A binder for this site on a DUF6869 domain-containing protein from Xanthomonas faces a mixed surface. Aromatic and aliphatic side chains lie among acidic and basic ones, so covering the nonpolar patches also means approaching charged groups that water would otherwise solvate.

Target sequence: MEDSIDIETWANAFIELNSIEQEIDTDHPLWWAVERTFHALRRDHAEDLWDFVLFVLGRRPNERVLSCLAAGPLEDLIAYDGKYFIDRIELLVLHDPAFKHLIGGVWQNQTPPDIWNRIEQCRGTAW

Starting minibinder, 64 residues: PTFAELEAMANDVLEKAKDINDPEVQTSVDKIQFSLREKDEPERALRFFDGAIERLEALVERAQ

Here is the predicted structure of the unmutated complex.
Amino acid sequence: MEDSIDIETWANAFIELNSIEQEIDTDHPLWWAVERTFHALRRDHAEDLWDFVLFVLGRRPNERVLSCLAAGPLEDLIAYDGKYFIDRIELLVLHDPAFKHLIGGVWQNQTPPDIWNRIEQCRGTAW
Amino acid sequence: PTFAELEAMANDVLEKAKDINDPEVQTSVDKIQFSLREKDEPERALRFFDGAIERLEALVERAQ
Repeated sequence: MEDSIDIETWANAFIELNSIEQEIDTDHPLWWAVERTFHALRRDHAEDLWDFVLFVLGRRPNERVLSCLAAGPLEDLIAYDGKYFIDRIELLVLHDPAFKHLIGGVWQNQTPPDIWNRIEQCRGTAW
Repeated sequence: PTFAELEAMANDVLEKAKDINDPEVQTSVDKIQFSLREKDEPERALRFFDGAIERLEALVERAQ
């Protein structure tokens, strides 16, 4: 995985891969975009992953991409680094209807109860 | 559960999920496949597995 690939290129690849109904194949030329979301779980990469989530959301992609974004990187950020992002998440839910919709796809998973309670207090419909 | 038990559960669920065309299923499959490659860090791999396997099992049941 090449760390010099900018967030826009990464986001565009993620969107292209996940926007259509297709068989899932780890040999797909764009699968690296999904793989990079998994590598970014360390704190220094968590800010890049956060920016990635927001960039993808900002492109207003279809519901298939939103499902992947919520169940993948957004859920992982909340589960493993939620204390660093929860204030930002609450503000976005308040001011960005698209983000409020997105966070409805997040499951608690490993999220600490204090962070998860705040997620539940601010989000709307879970889907 | 041990890593070996999780790996056996993962392989079973991955086989059941391979033809399901649901983005949440695909995301969970991707997490499991990535985690299986992280053999150098078995305790970290186990943490990734539990959530992904639980979601995938629930989604496979919903699809049936």

The binder meets the target mainly through its helices 2 and 3. Each candidate is made from, and compared with, the best design so far, called the parent. All structures and effects on binding are computed predictions, not measurements.

## Candidate 1: F34W and A58F

For the F34W and A58F variant, binding is predicted to be about the same. In helix 2, binder F34 lies against target E35, F38 and H39, whereas tryptophan keeps only F38. In helix 3, position 58 meets target W107 as either alanine or phenylalanine. The larger rings find no new partners, and neither mutation is kept.

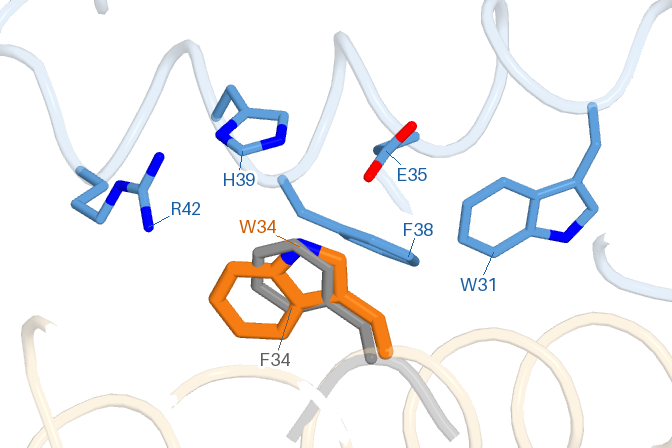
F34W with target W31, E35, F38, H39 and R42, showing the old side chain in gray, the new one in orange and target residues in blue. Here and below, any dashes link polar atoms that lie close in one sampled model; the description keeps to bonds found in a majority of the models.

## Candidate 2: K31Y and F48L

The computed verdict on K31Y with F48L is reduced binding. Binder K31, in helix 2, forms a salt bridge with target D76, hydrogen-bonds to the A71 backbone and rests against F38 and G72. Binder F48, in helix 3, covers target L41 and Y80. The variant cannot be placed reliably, so the lost charge and the lost ring at 48 both remain possible causes. The parent stays.

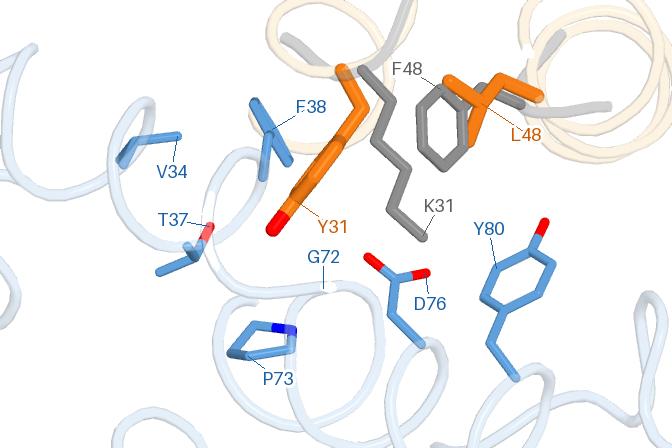
K31Y and F48L overlaid on the parent's pose, near target F38, G72, D76 and Y80.

## Candidate 3: K31R and G51T

K31R with G51T is a predicted loss for binding. Arginine preserves the charge facing target D76 but is longer and broader than lysine. Threonine adds a branched side chain to helix 3 where binder G51 only grazes target N109. Either could crowd the interface, though there is no dependable pose to show it. Both are dropped.

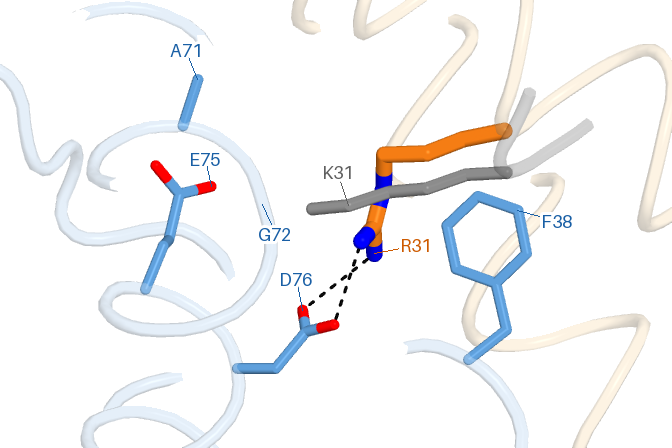
K31R among target F38, A71, G72, E75 and D76.

## Candidate 4: N21R and K31Y

Given N21R and K31Y, the model expects diminished binding. Binder N21, in a loop, hydrogen-bonds to target E21. Arginine could in principle pair with that acid, but tyrosine at 31 cannot reproduce the salt bridge to target D76. The variant's placement is uncertain, and the parent stands. The recurrence of K31Y casts suspicion on it without isolating its effect.

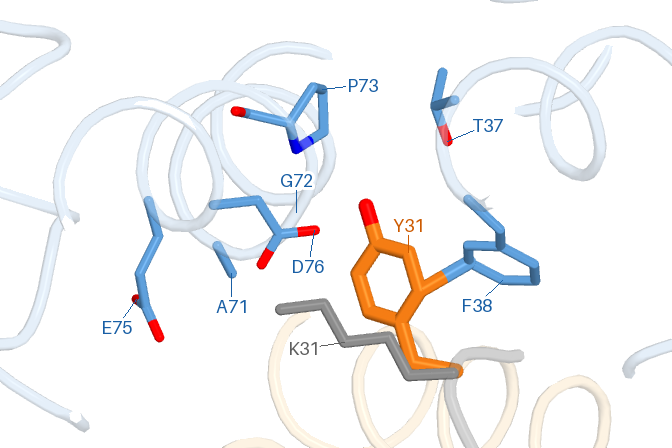
K31Y beside target F38, A71, G72 and D76.

## Candidate 5: R55Y

For the R55Y variant, the interface is predicted to bind worse. Binder R55, in helix 3, lies against target A71 and W107, pairs with E75 and donates a hydrogen bond to the G105 backbone. Tyrosine offers a flat surface but no positive charge, and no trustworthy pose emerges. This single mutation, which is not kept, suggests that a ring cannot replace arginine's combination of reach, charge and hydrogen bonding.

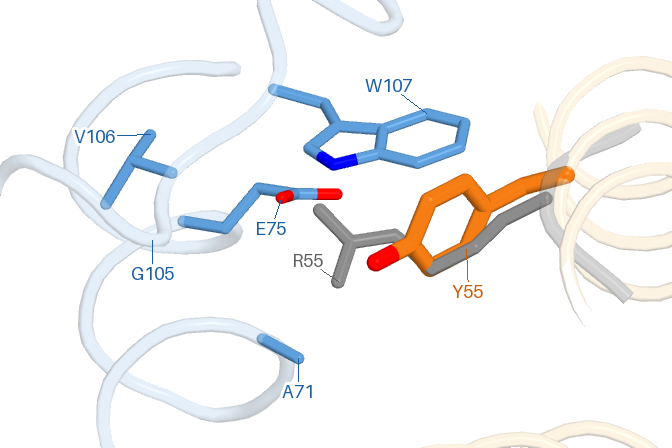
R55Y overlaid on the parent's pose, with target A71, E75, G105 and W107.

## Candidate 6: K31L and F48H

The modelled verdict on K31L with F48H is reduced binding. Leucine supplies hydrocarbon at binder position 31 but nothing to pair with target D76. Histidine puts a smaller, more polar ring where phenylalanine meets target L41 and Y80. With the binding geometry unresolved, neither mutation can be singled out, and both are discarded.

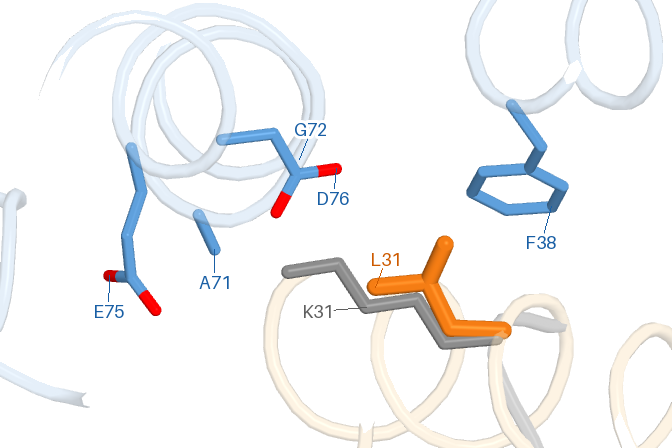
K31L overlaid on the parent's pose, near target F38, A71, G72 and D76.

## Candidate 7: F34T and G51Y

F34T with G51Y is computed to be a loss for binding. Threonine removes the binder ring that spans target E35, F38 and H39, while tyrosine introduces bulk near target N109. Lost packing and new crowding are both plausible, but the model settles on no clear arrangement. The parent is unchanged.

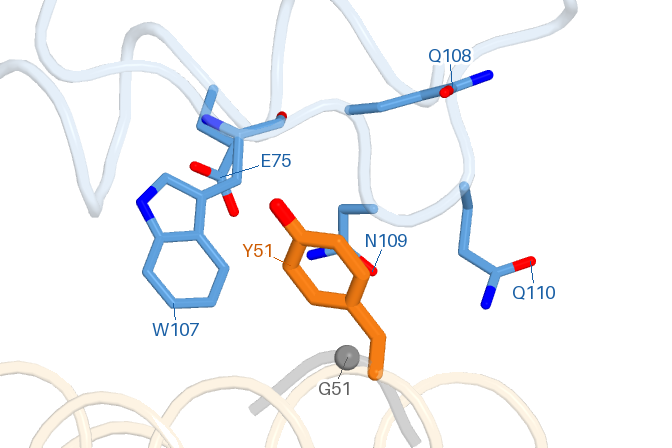
G51Y overlaid on the parent's pose, with target E75, W107, N109 and Q110.

## Candidate 8: N21T and R47E

Given N21T and R47E, the model expects essentially unaltered binding. Binder T21 keeps the hydrogen bond to target E21 and adds one from its own backbone to target R64. In helix 3, binder R47 only brushes target Y80, and E47 is similarly marginal beside Y80 and Q110, which may explain why the charge reversal is tolerated. Neither mutation is carried forward.

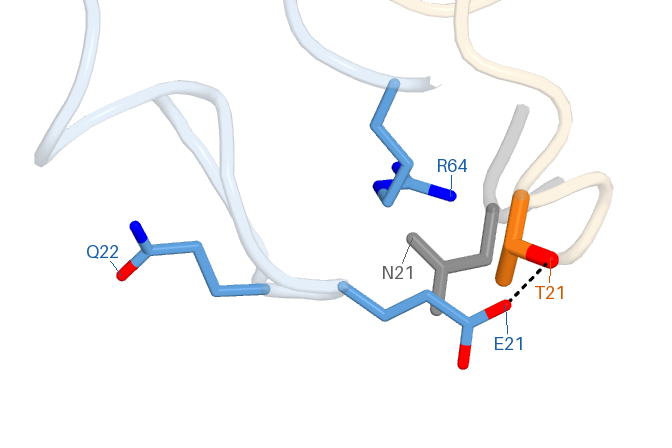
N21T beside target E21, Q22 and R64.

## Candidate 9: Q33K and F48W

For the Q33K and F48W variant, the interface is predicted to bind better. In helix 2, binder K33 settles against target T26, which glutamine hardly reaches. Binder W48 retains target L41 and Y80 and extends to D76. Elsewhere, binder E54 gains a hydrogen bond to target Q110, and binder R55 and L59 gain packing against target E75 and W107, respectively. A closer fit along both helices may account for the gain, and the double mutant becomes the parent.

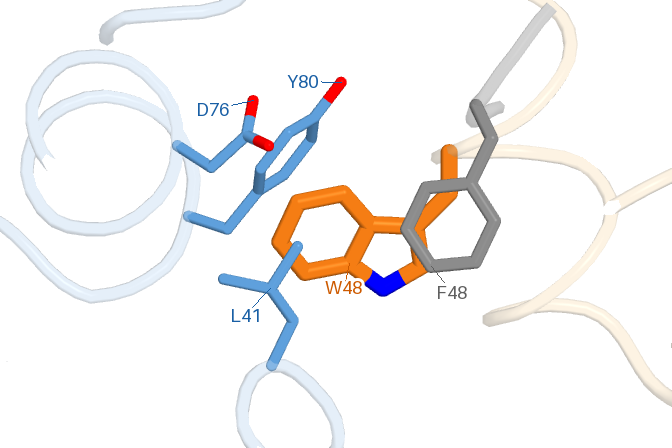
F48W with target L41, D76 and Y80.

## Candidate 10: D30I and E38R

The computed verdict on D30I with E38R is greatly reduced binding. Both look reasonable on paper: in helix 2, binder D30 lies against nonpolar target V34 and F38, and binder E38 sits near the like charge of target E35. Yet the variant has no reliable pose, and the parent's contacts do not explain the loss. Neither is kept.

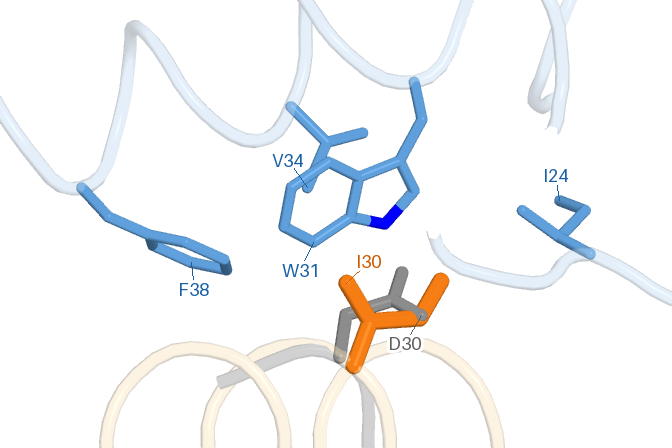
D30I overlaid on the parent's pose, among target I24, W31, V34 and F38.

## Candidate 11: D30E and W48Q

D30E with W48Q is a large predicted gain for binding. Longer by a methylene, binder E30 reaches target I24 and W31 as well as V34 and F38. Binder Q48 gives up the ring's packing against target D76 and Y80, keeps L41, and hydrogen-bonds to R42 and D76. An amide suits that pair because it can accept from arginine and donate to aspartate.

Binder V29 and K33 also engage target I24, and binder S35 hydrogen-bonds to target R42. The credit cannot be divided between the mutations, and both enter the new parent.

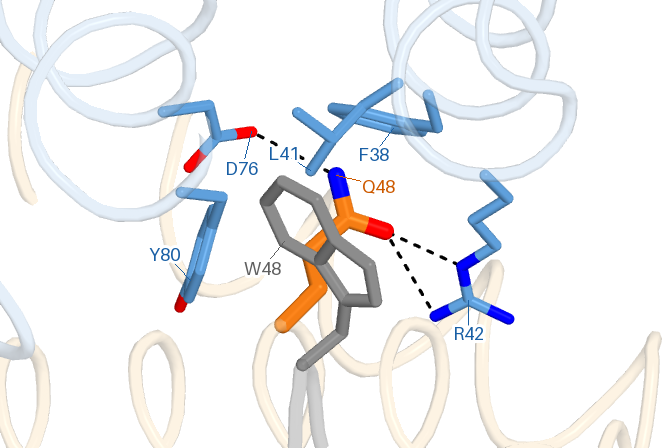
W48Q among target F38, L41, R42, D76 and Y80.

## Candidate 12: Q26R and R55N

Given Q26R and R55N, the model expects sharply diminished binding. Binder Q26, in helix 2, hydrogen-bonds to target N18 and R64 and touches I24, so arginine would bring a positive charge close to another. Asparagine at binder position 55 is neutral and probably too short to span target E75, G105 and W107. The variant cannot be positioned with confidence, and the parent stays.

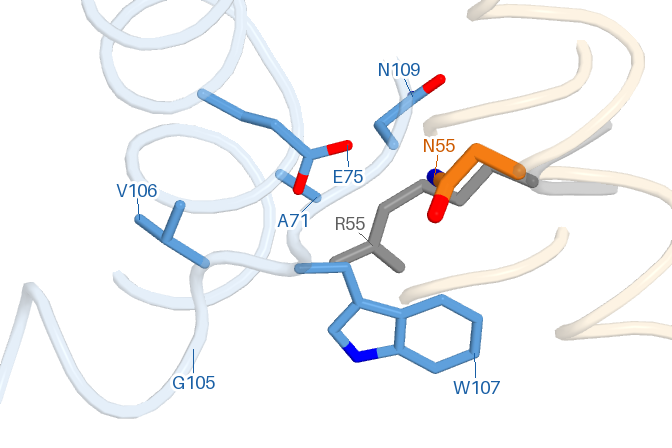
R55N overlaid on the parent's pose, near target E75, G105, W107 and N109.

## Candidate 13: R44Q

For the R44Q variant, the interface is predicted to bind far worse. Binder R44, in helix 3, forms a salt bridge with target D81, hydrogen-bonds to the L41 backbone and lies along L41 and R42. Glutamine keeps only the L41 packing. Helix 2 also loses contacts with target N18, I24 and V34, suggesting that this arginine helps seat the whole binder. R44 is retained.

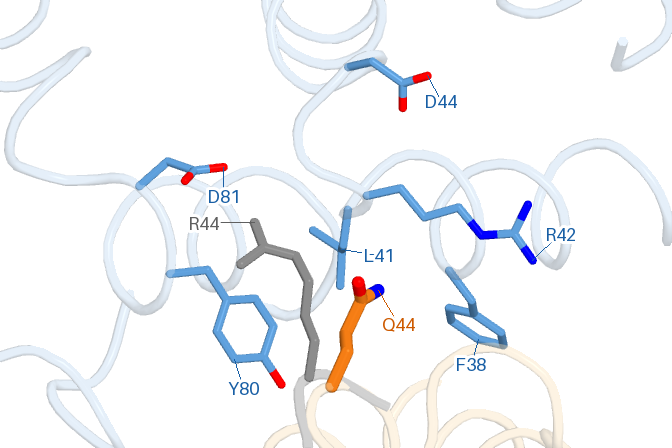
R44Q with target L41, R42, D44, Y80 and D81.

## Candidate 14: R37L

The modelled verdict on R37L is improved binding. In helix 2, binder R37 merely skims target T26 and D27, whereas leucine rests on T26, perhaps because a compact nonpolar group suits threonine's methyl. Binder Q48 gains contact with target Y80, and binder R62 with target W107. Against that, binder T27 leaves target A71, and binder K31 loses its hold on target A71 and G72. L37 is carried into the new parent.

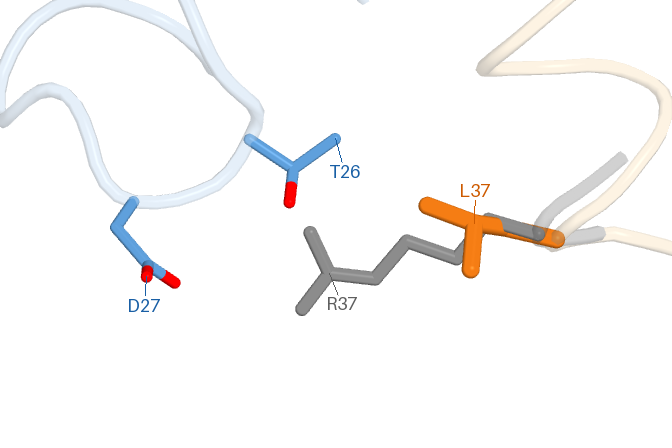
R37L beside target T26 and D27.

## Candidate 15: Q26R

Q26R alone is a large predicted loss for binding. The binder trades glutamine's hydrogen bonds to target N18 and R64 for arginine's bonds to the target backbone at L17, I20, E21 and Q22. The new charge sits close to target R64, and binder E30 loses contact with target I24. Repulsion and the loss of the original partners appear to outweigh the new bonds, and Q26 stays.

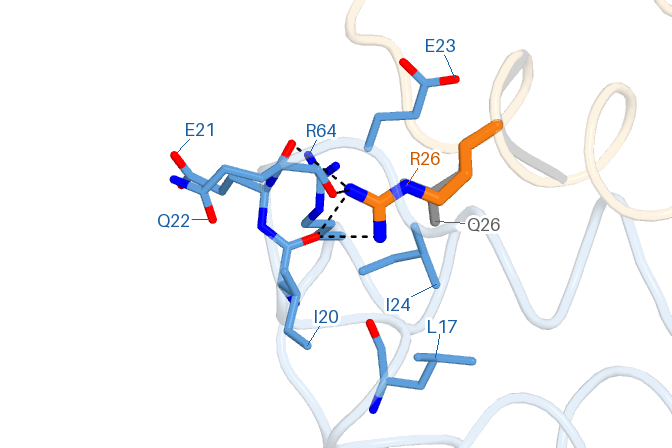
Q26R among target L17, I20, E21, Q22 and R64.

## Candidate 16: Q48W and R55N

Given Q48W and R55N, the model expects greatly diminished binding. Binder W48 lies against target F38, R42 and Y80 and still hydrogen-bonds to D76, but lacks glutamine's bonds to R42 and the F38 backbone. Binder N55 abandons target E75, G105 and W107 and scarcely reaches N109 and Q110. The binder shifts, gaining contacts with target T26 and D44 while its P23 and E24 leave target R64, S67 and A71. The damage looks greater at 55, though the effects are not separated. Neither mutation is kept.

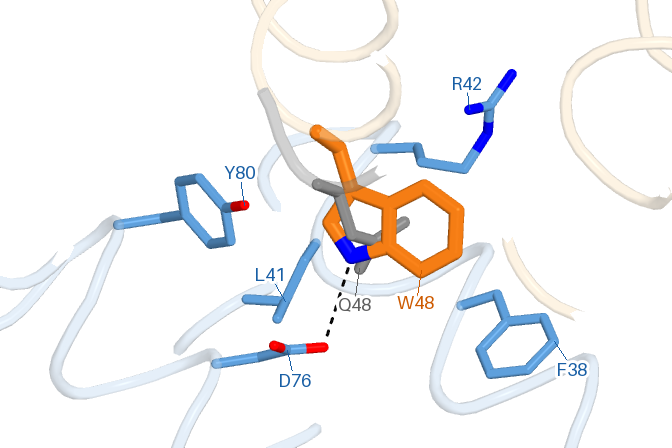
Q48W with target F38, L41, R42, D76 and Y80.

## What the target wants

The best design is candidate 14, which carries D30E, Q33K, R37L and F48Q relative to the start. It is predicted to bind far better than the starting design, with a confidently modelled interface.

Final sequence: PTFAELEAMANDVLEKAKDINDPEVQTSVEKIKFSLLEKDEPERALRQFDGAIERLEALVERAQ

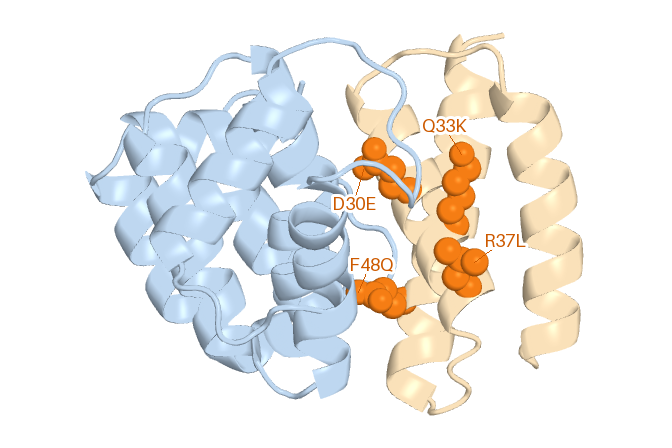
The final complex, with the target in pale blue, the binder in pale orange and side chains that differ from the start as orange spheres.

The predictions favor positive binder side chains at particular target acids: R44 at D81, R55 at E75 and K31 at D76. Single mutations support both arginines. The case for lysine is less direct, since every replacement fares worse but comes with another mutation.

They also favor glutamine at binder position 26, facing target N18 and R64, and at 48, between target R42 and D76. Q48 shares its evidence with binder E30, which reaches across target I24, W31, V34 and F38. Further packing comes from binder L37 on target T26, binder F34 on target F38, and binder A58, L59 and R62 around target W107.

By these predictions, the changes to avoid are removing the charge at binder position 44 or 55 and placing arginine at 26, beside target R64. Paired mutations also argue, less firmly, against replacing binder K31, enlarging G51 or combining D30I with E38R, while larger rings at 34 and 58 together offer no expected benefit.